A protein surface that mixes lysines and polar loops with exposed aromatic and aliphatic groups sets a binder two chemical tasks. It has to cover the greasy patches, and it has to repay every polar group it pulls out of water with a suitable partner. The surface here belonged to a YdhG-like domain-containing protein from the Terrabacteria group, and the binder was a helical minibinder of 85 residues.

Target sequence: MEKYNSFEEYIKPQSQRGREMLIELRSLILEAAPNVIESMGYGSPAFDLIPNAKLNDKIMLGGFKNHVSFYPHKDTIKVFKEELIPYKVLESTIQFSYKKDIPKDLVKRMVIHRFNKVNQK

Starting binder: DEEFVRRMGRIIRRGNFAAKYRAYRRIEARVEELQAQIRRLGNADGAERRRLERQLDLLQDLDAMASFIVMTEAGERSDAELAAQ

Predicted complex (target, then binder):
């Protein structure tokens, strides 16, 4: 994996659409869960749901050729499965095509769900 | 389970996609096995339950890493290629 040390470094080589969508997703995550700590996980942007989070307790983002990926955790994907039908979903990732808008309310609700799940331990 | 975690982690970081995908499925199976063992015990305060929960924590971090890496690489592949794995 590439070695990026910050969100700003990560988005520099992305396409213009990729940067726009990553910035929007970052804003939605921080709006929904203002107490998360920004970090990196395997060279990709991450949001720590608890202090000193291990990877299982991070939300992550990734930029790709034709989409951005949102990693809210497979448990949260299962909860929102019906609302995710319009999107390409793998077991632990949701792919937002550059040709579509980000579903802002849905993203925020998933972030809130995951944040609460991790912090109710 | 530390030996399993070390071996699977190496494959996830350094293997080809097919090897990574197979390792991911093995990690998932081991997580399911531990979850089933914990359910069978039923008592949240037991020493054996706490031991299994610590092992599950370790495997869940490995599972998260494997999920991220494999799903990132899967995004570059067709649905037919993924189904064949």
């Amino acid at each position: 994996m590439e070695k990026y040390n910050s969100f700003e470094e990560y988005i520099k080589p992305q396409s213009q659409r990729g940067r726009e969508m990553l910035i929007e997703l970052r804003s939605l995550i921080l709006e929904a869960a203002p107490n998360v700590i920004e970090s990196m996980g395997y060279g990709s942007p991450a949001f720590d749901l608890i202090p000193n989070a291990k990877l299982n307790d991070k939300i992550m983002l990734g930029g790709f050729k034709n989409h951005v990926s949102f990693y809210p955790h497979k448990d949260t994907i299962k909860v929102f499965k019906e609302e995710l039908i319009p999107y390409k979903v793998l077991e632990s990732t949701i792919q937002f095509s550059y040709k579509k808008d980000i579903p802002k309310d849905l993203v925020k609700r998933m972030v809130i769900h995951r944040f609460n799940k991790v912090n109710q331990k | 389970d530390e030996e399993f975690v070390r071996r699977m982690g190496r494959i996830i970081r350094r293997g080809n996609f097919a090897a990574k995908y197979r390792a991911y499925r093995r990690i998932e199976a081991r997580v399911e096995e531990l979850q089933a063992q914990i359910r069978r015990l039923g008592n949240a305060d037991g020493a054996e339950r706490r031991r299994l929960e610590r092992q599950l924590d370790l495997l869940q971090d490995l599972d998260a890493m494997a999920s991220f890496i494999v799903m990132t690489e899967a995004g570059e592949r067709s649905d037919a290629e993924l189904a064949a794995q």

All structures and binding outcomes described here were computed, and none was measured. The starting binder, which served as the first working design, could not be placed reliably on the target.

Design 1 introduced R13M/M71H, which was predicted to lower binding. It removed a charge from the binder's first helix and put a polar ring in place of a flexible, greasy chain on the third. The binding mode stayed uncertain, so no contact could account for the loss.

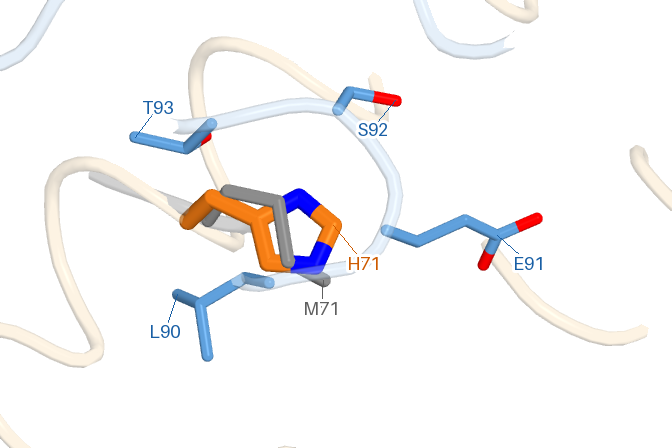
The M71H edit near target L90, E91, S92 and T93, with the old side chain in gray, the new one in orange and target residues in blue. Dashes in these pictures mark polar contacts in a single prediction; the text goes by what most predictions agree on, which may be fewer bonds.

In design 2, the modelled affinity conferred by E28K/F68T trailed that of the working design. A charge was reversed on the second helix, and a large aromatic on the third became small and polar. Either could have mattered, but the model offered no dependable placement from which to judge.

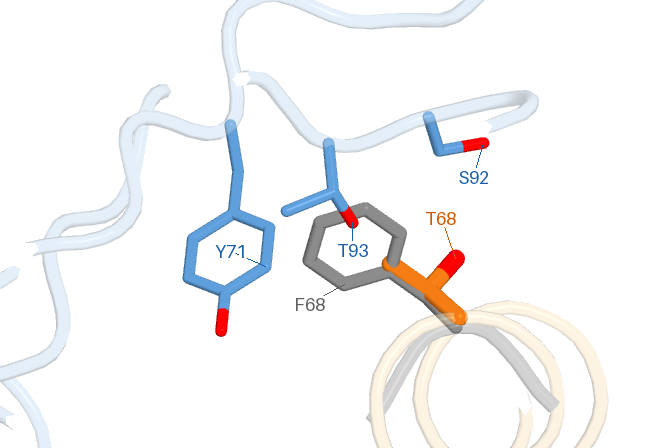
F68T with target Y71, S92 and T93, the old binder laid onto the new pose.

After G75S, design 3 showed about the same predicted affinity as the working design. It did settle into a defined position, with the new serine on the third helix resting against target F64 and hydrogen bonding to target Q95. Those contacts brought no clear advantage, and the edit was not kept.

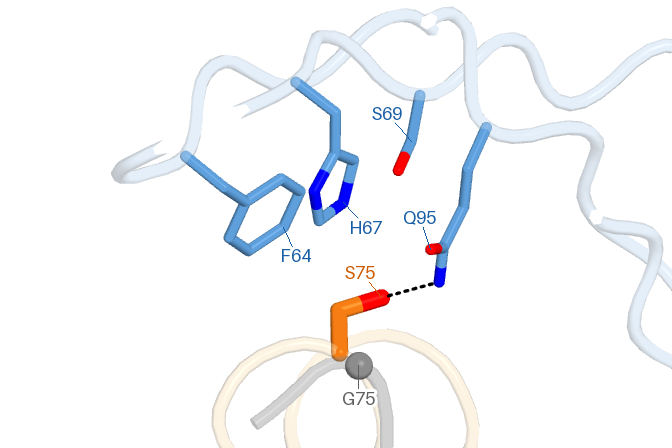
G75S with target F64, H67, S69 and Q95.

For A64V/T72M, in design 4, the prediction was diminished affinity. Both edits added hydrophobic bulk to the third helix without producing a trustworthy pose. Valine also favors helices less than alanine does, which may have contributed.

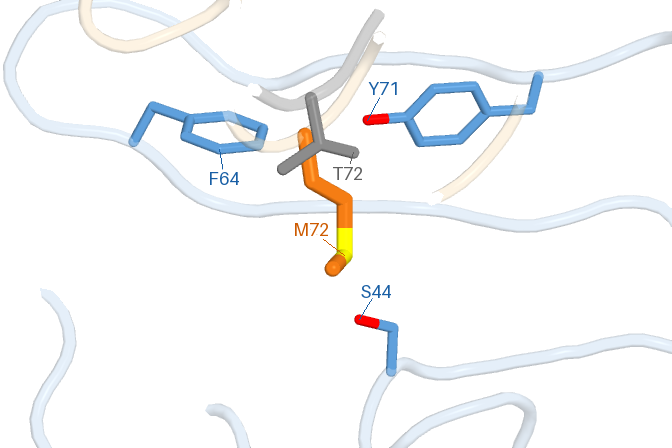
T72M with target S44, F64 and Y71.

Introducing S67Q/T72L in design 5 was expected to weaken binding. Two small hydroxyl side chains on the third helix gave way to a longer amide and a branched hydrocarbon. The binder's position remained unresolved, leaving the cause open.

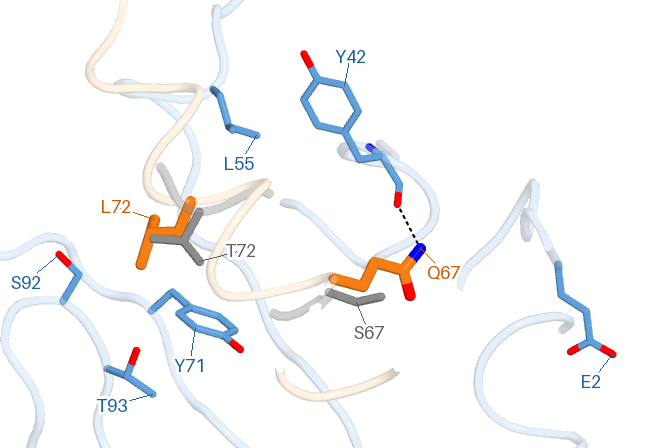
T72L and S67Q with target E2, Y42, L55, Y71, S92 and T93, the old binder laid onto the new pose.

With A64P/S67R, the computed affinity of design 6 fell short of the working design's. No reliable contacts were available to explain it. Proline lacks the backbone NH that a helix needs for hydrogen bonding and may have distorted the third helix, although the arginine was not tested separately.

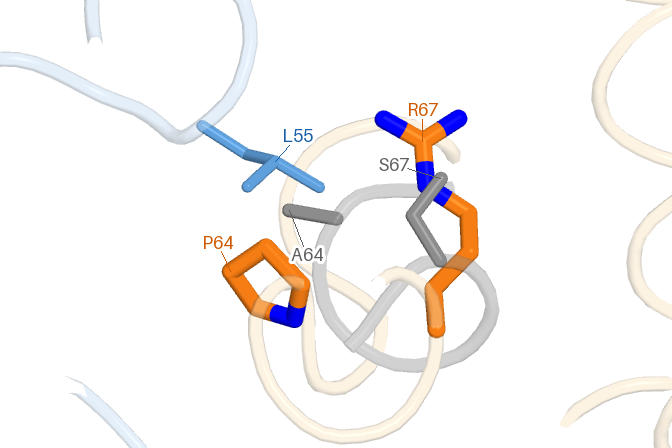
A64P and S67R with target L55, the old binder laid onto the new pose.

After T72I, design 7 was roughly level with the working design in predicted affinity, and its placement was just as uncertain. Isoleucine keeps threonine's branched shape while dropping the hydroxyl, so that group seemed to matter little at this stage. The edit was set aside.

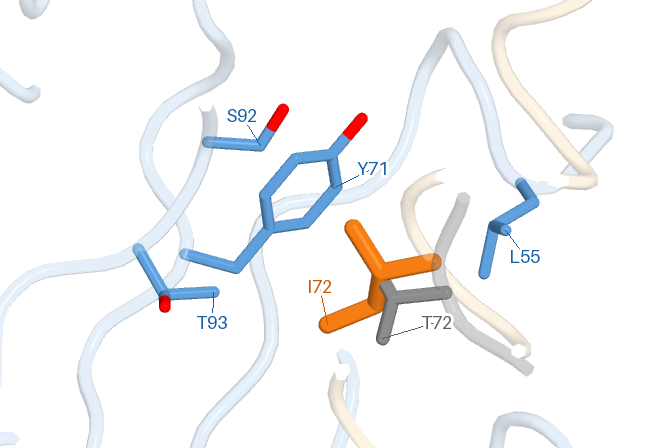
T72I with target L55, Y71, S92 and T93, the old binder laid onto the new pose.

The result for M65G/F68W, in design 8, was a lower modelled affinity. Glycine removed a hydrophobic side chain and can loosen a helix, while tryptophan enlarged the aromatic one turn further on. Without a settled pose, the two effects could not be disentangled.

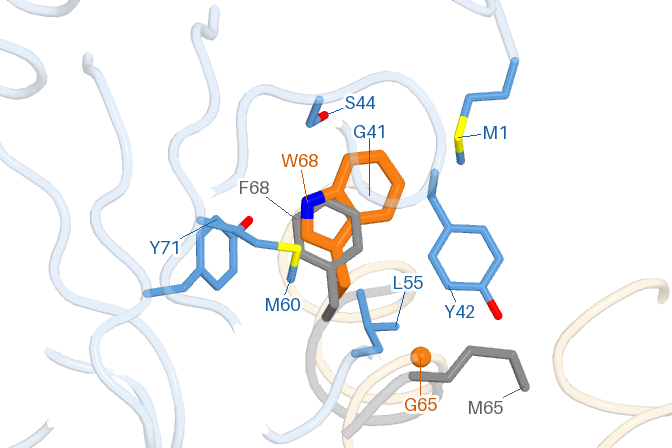
F68W and M65G with target M1, G41, Y42, S44, L55, M60 and Y71.

Introducing M65I/S67P/D79N in design 9 was predicted to reduce binding. The third helix gained a branched residue and a proline, and lost a negative charge. Helix disruption was again plausible, but the binder had no credible placement against which to check it.

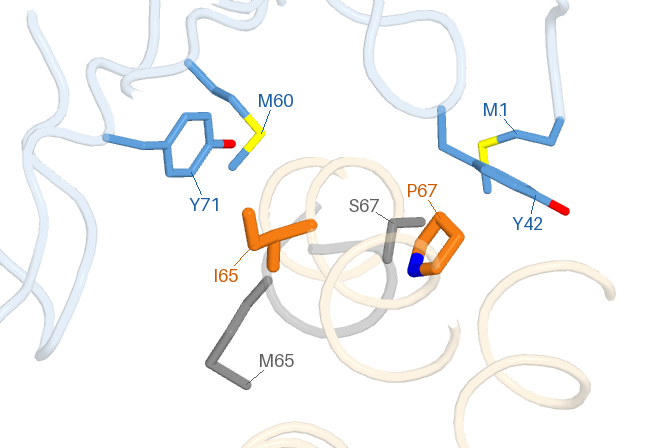
M65I and S67P with target M1, Y42, M60 and Y71, the old binder laid onto the new pose.

In design 10, the affinity computed for A64L lay below that of the working design. Here the edit stood alone, and leucine suits helices well, so its size was the likelier problem. The pose was too uncertain to confirm any crowding.

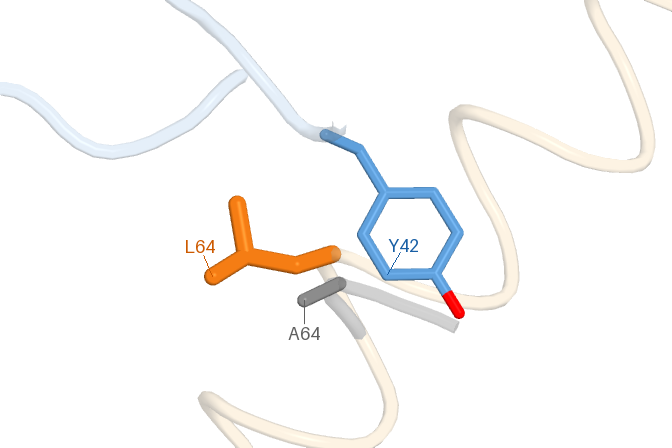
A64L with target Y42, the old binder laid onto the new pose.

After A64W/F68Y, design 11 showed a loss in predicted affinity, again with no firm binding mode. Valine, proline, leucine and tryptophan at binder position 64 had now all appeared in poorer designs. That fitted a preference for a small residue there, though only leucine had been tried by itself.

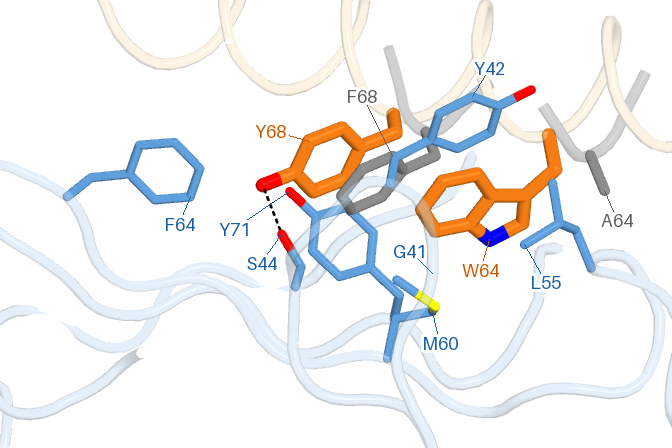
F68Y and A64W with target G41, Y42, S44, L55, M60, F64 and Y71.

Design 12 carried E28R/I69F, and its expected affinity was diminished. As in design 2, a positive charge replaced the binder's E28, this time alongside a bulkier hydrophobe on the third helix. An acid may have been preferable at position 28, but the paired edits and unresolved pose left that unproven.

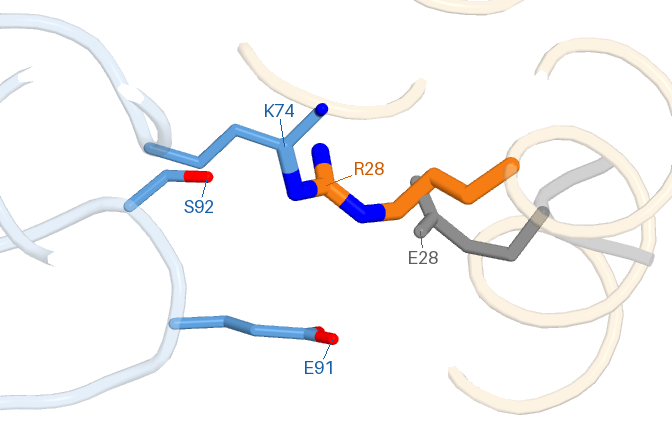
E28R with target K74, E91 and S92.

Introducing D61E/E76R/L82E in design 13 was predicted to raise binding by a large margin. The binder now took up a defined position, with all three new residues of its third helix touching the target. E61 lay against target K54 and L55 and hydrogen bonded to the backbone of L55 and N56. Further along, R76 leaned on target F64, and E82 met target N66.

Glutamate is one methylene longer than aspartate, which may have let position 61 reach the backbone of that loop. Arginine's long chain can lie against an aromatic ring, and glutamate is a more natural neighbor for an asparagine than leucine is. No edit could be credited alone, and all three passed into the new working design.

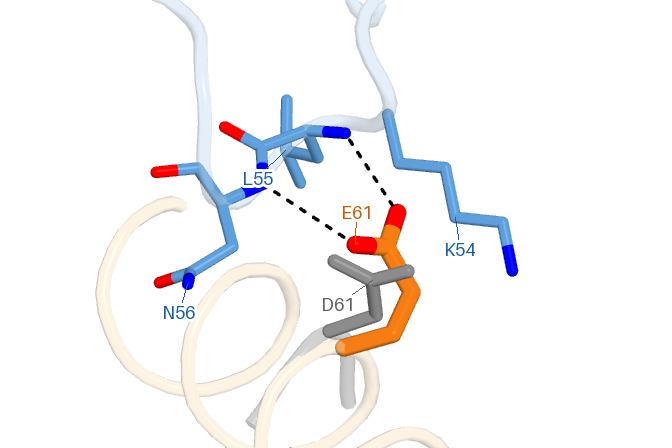
D61E with target K54, L55 and N56.

In design 14, the modelled affinity conferred by E28A/G75D trailed that of the new working design. E28 had formed a salt bridge with target K74, which alanine only grazed. G75 had just brushed the target, whereas aspartate pressed against target F64 and H67 and hydrogen bonded to H67, S69, Y71 and Q95. Meanwhile, the binder's T72 lost its hydrogen bond to target Y71, and E82 lost touch with target N66.

Extra hydrogen bonds were therefore no guarantee of a better prediction. The broken salt bridge, the cost of stripping water from an aspartate, or the disturbance of other contacts could each have outweighed them.

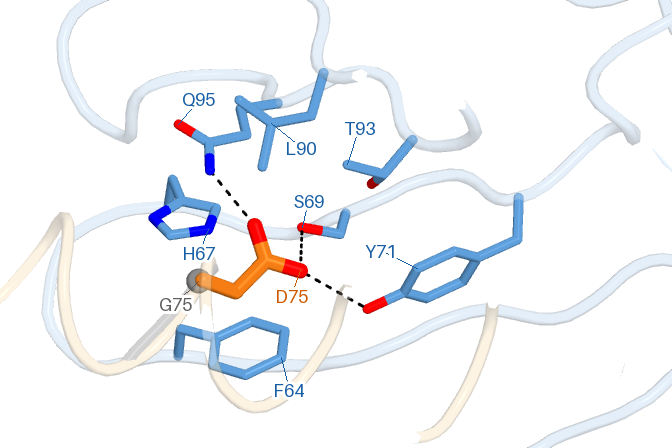
G75D with target F64, H67, S69, Y71, L90, T93 and Q95.

After G9A, design 15 was on a par with the working design in computed affinity. Neither residue at this position on the first helix held a lasting contact with the target. Alanine usually steadies a helix, but no benefit showed, and the working design stayed as it was.

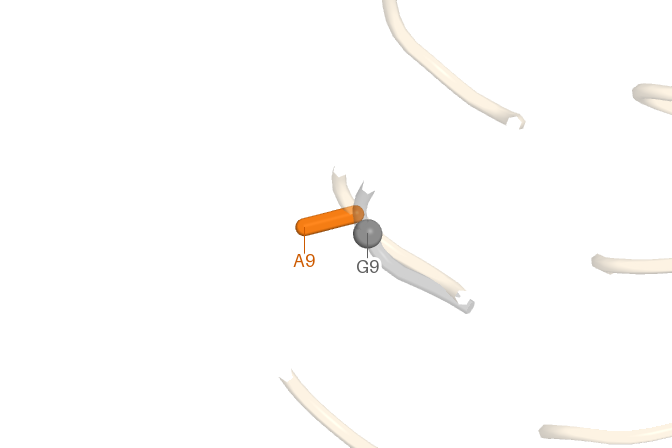
G9A, with no target residue close enough to be drawn.

For G9A/A83D, in design 16, the prediction was improved affinity. A9 again stayed clear of the target. A83, near the end of the third helix, had also lacked a regular partner, but aspartate there lay against target K65, formed a salt bridge with it and hydrogen bonded to target N66. Because G9A alone had been neutral, the gain most likely came from matching an acid to this lysine-bearing loop. Both edits were carried forward.

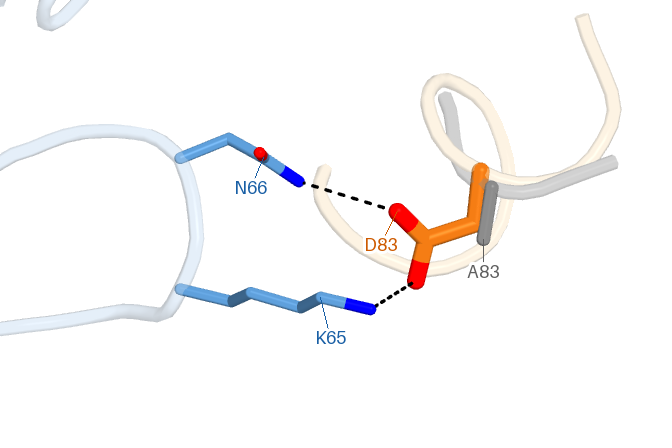
A83D with target K65 and N66.

Introducing G15M in design 17 was predicted to strengthen binding. This binder loop position made no persistent contact as either glycine or methionine. Elsewhere, A9 came to rest on target Y42, while E28 no longer nestled against target K74. Replacing a flexible glycine may have shifted how the helices sat, but the contacts did not explain the gain directly. The edit joined the working design.

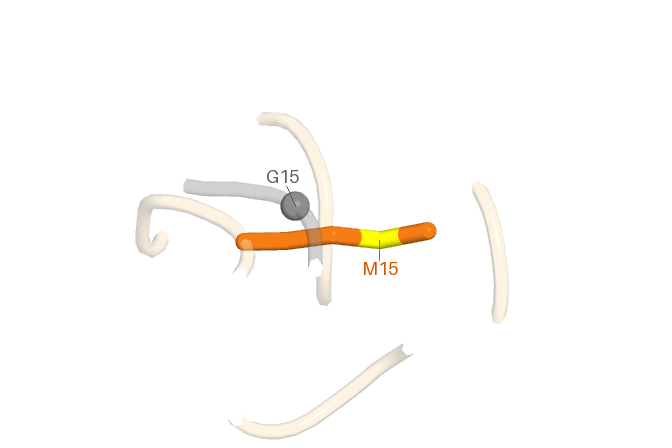
G15M, with no target residue close enough to be drawn.

With Y24A/M71E, the computed affinity of design 18 exceeded that of the working design. Y24, on the second helix, had touched and hydrogen bonded to target E91, and alanine gave this up. The binder's M71 had simply rested against target L90 and T93. Glutamate kept those contacts, extended them to E91 and S92, and hydrogen bonded to the backbone of E91, S92 and T93 as well as to the T93 side chain.

Backbone NH groups in a loop can cradle a carboxylate, which methionine cannot offer. That may have offset both the nearby negative charge of target E91 and the loss of a hydrogen bond from the binder's S67 to target S92. Removing the tyrosine could also have helped by making room, and the two edits were kept together.

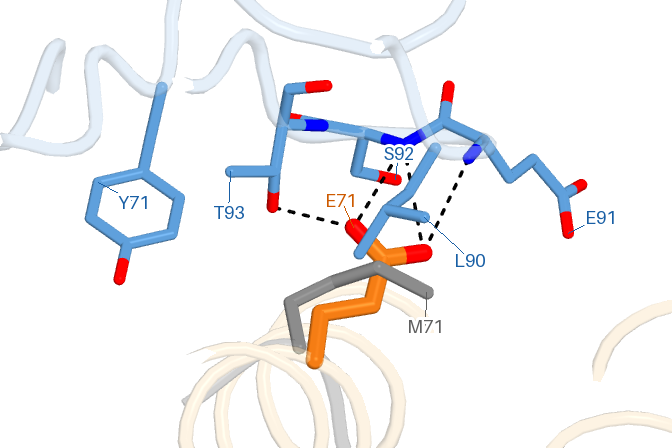
M71E with target Y71, L90, E91, S92 and T93.

After R25N/R76M, design 19 showed near parity with the working design in predicted affinity. Asparagine on the second helix lost the salt bridge that R25 had made with target E91, while methionine lay against target F64 as R76 had. Unless the two effects cancelled, that bridge was dispensable and position 76 contributed through its long chain more than its charge. Neither edit was adopted.

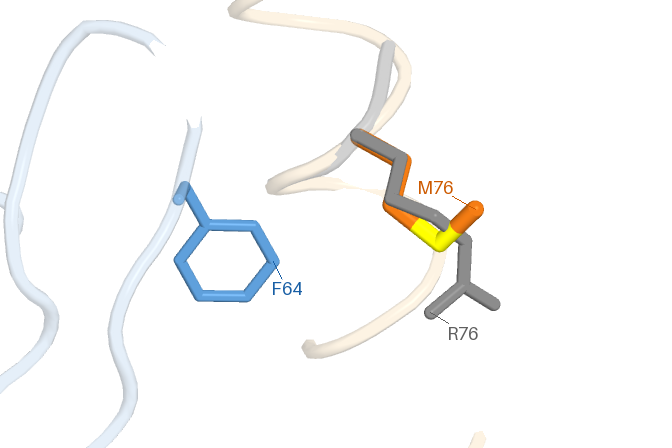
R76M with target F64.

The best binder overall was design 18, which carried G9A/G15M/Y24A/D61E/M71E/E76R/L82E/A83D. It was predicted to bind far better than the starting binder, through a confidently modelled interface.

Final binder: DEEFVRRMARIIRRMNFAAKYRAARRIEARVEELQAQIRRLGNADGAERRRLERQLDLLQELDAMASFIVETEAGRRSDAEEDAQ

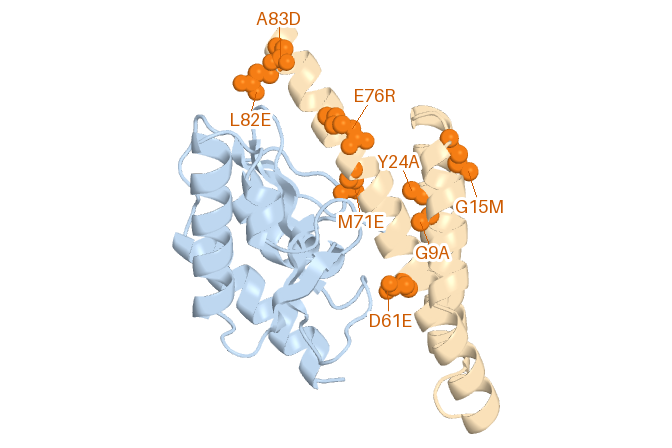
The whole final complex, with the target in pale blue, the binder in pale orange and side chains that differ from the start as orange spheres.

The predictions favored a binder whose third helix carried most of the interface, with a largely hydrophobic center flanked by acids. In that center, the binder's aromatic F68 lay against target Y42, S44, M60 and Y71, M65 covered target Y42, and the small A64 fitted beside target L55 and N56. T72 and R76 rested on target F64, where methionine also appeared to serve at position 76.

Around the center, the favored design used glutamates at binder positions 61 and 71 to bond to the backbone of the target loops at L55 to N56 and E91 to T93. Its S78 hydrogen bonded to target K88 and Q95, and its D79 to target H67 and the backbone of K65 and N66. Other binder acids paired with target lysines: E28 and D63 with K74, E81 with K88, E82 with K99, and D83 with K65. The last of these had the clearest individual support, and many of the rest were never tested alone.

The predictions argued against enlarging binder position 64. More tentatively, since these edits came in combinations, they disfavored prolines in the third helix, replacing F68 or M65, removing the acid at position 28, and putting an aspartate at position 75. Acids were favored where a lysine or a loop backbone could receive them, and a gain in hydrogen bonds alone was not enough.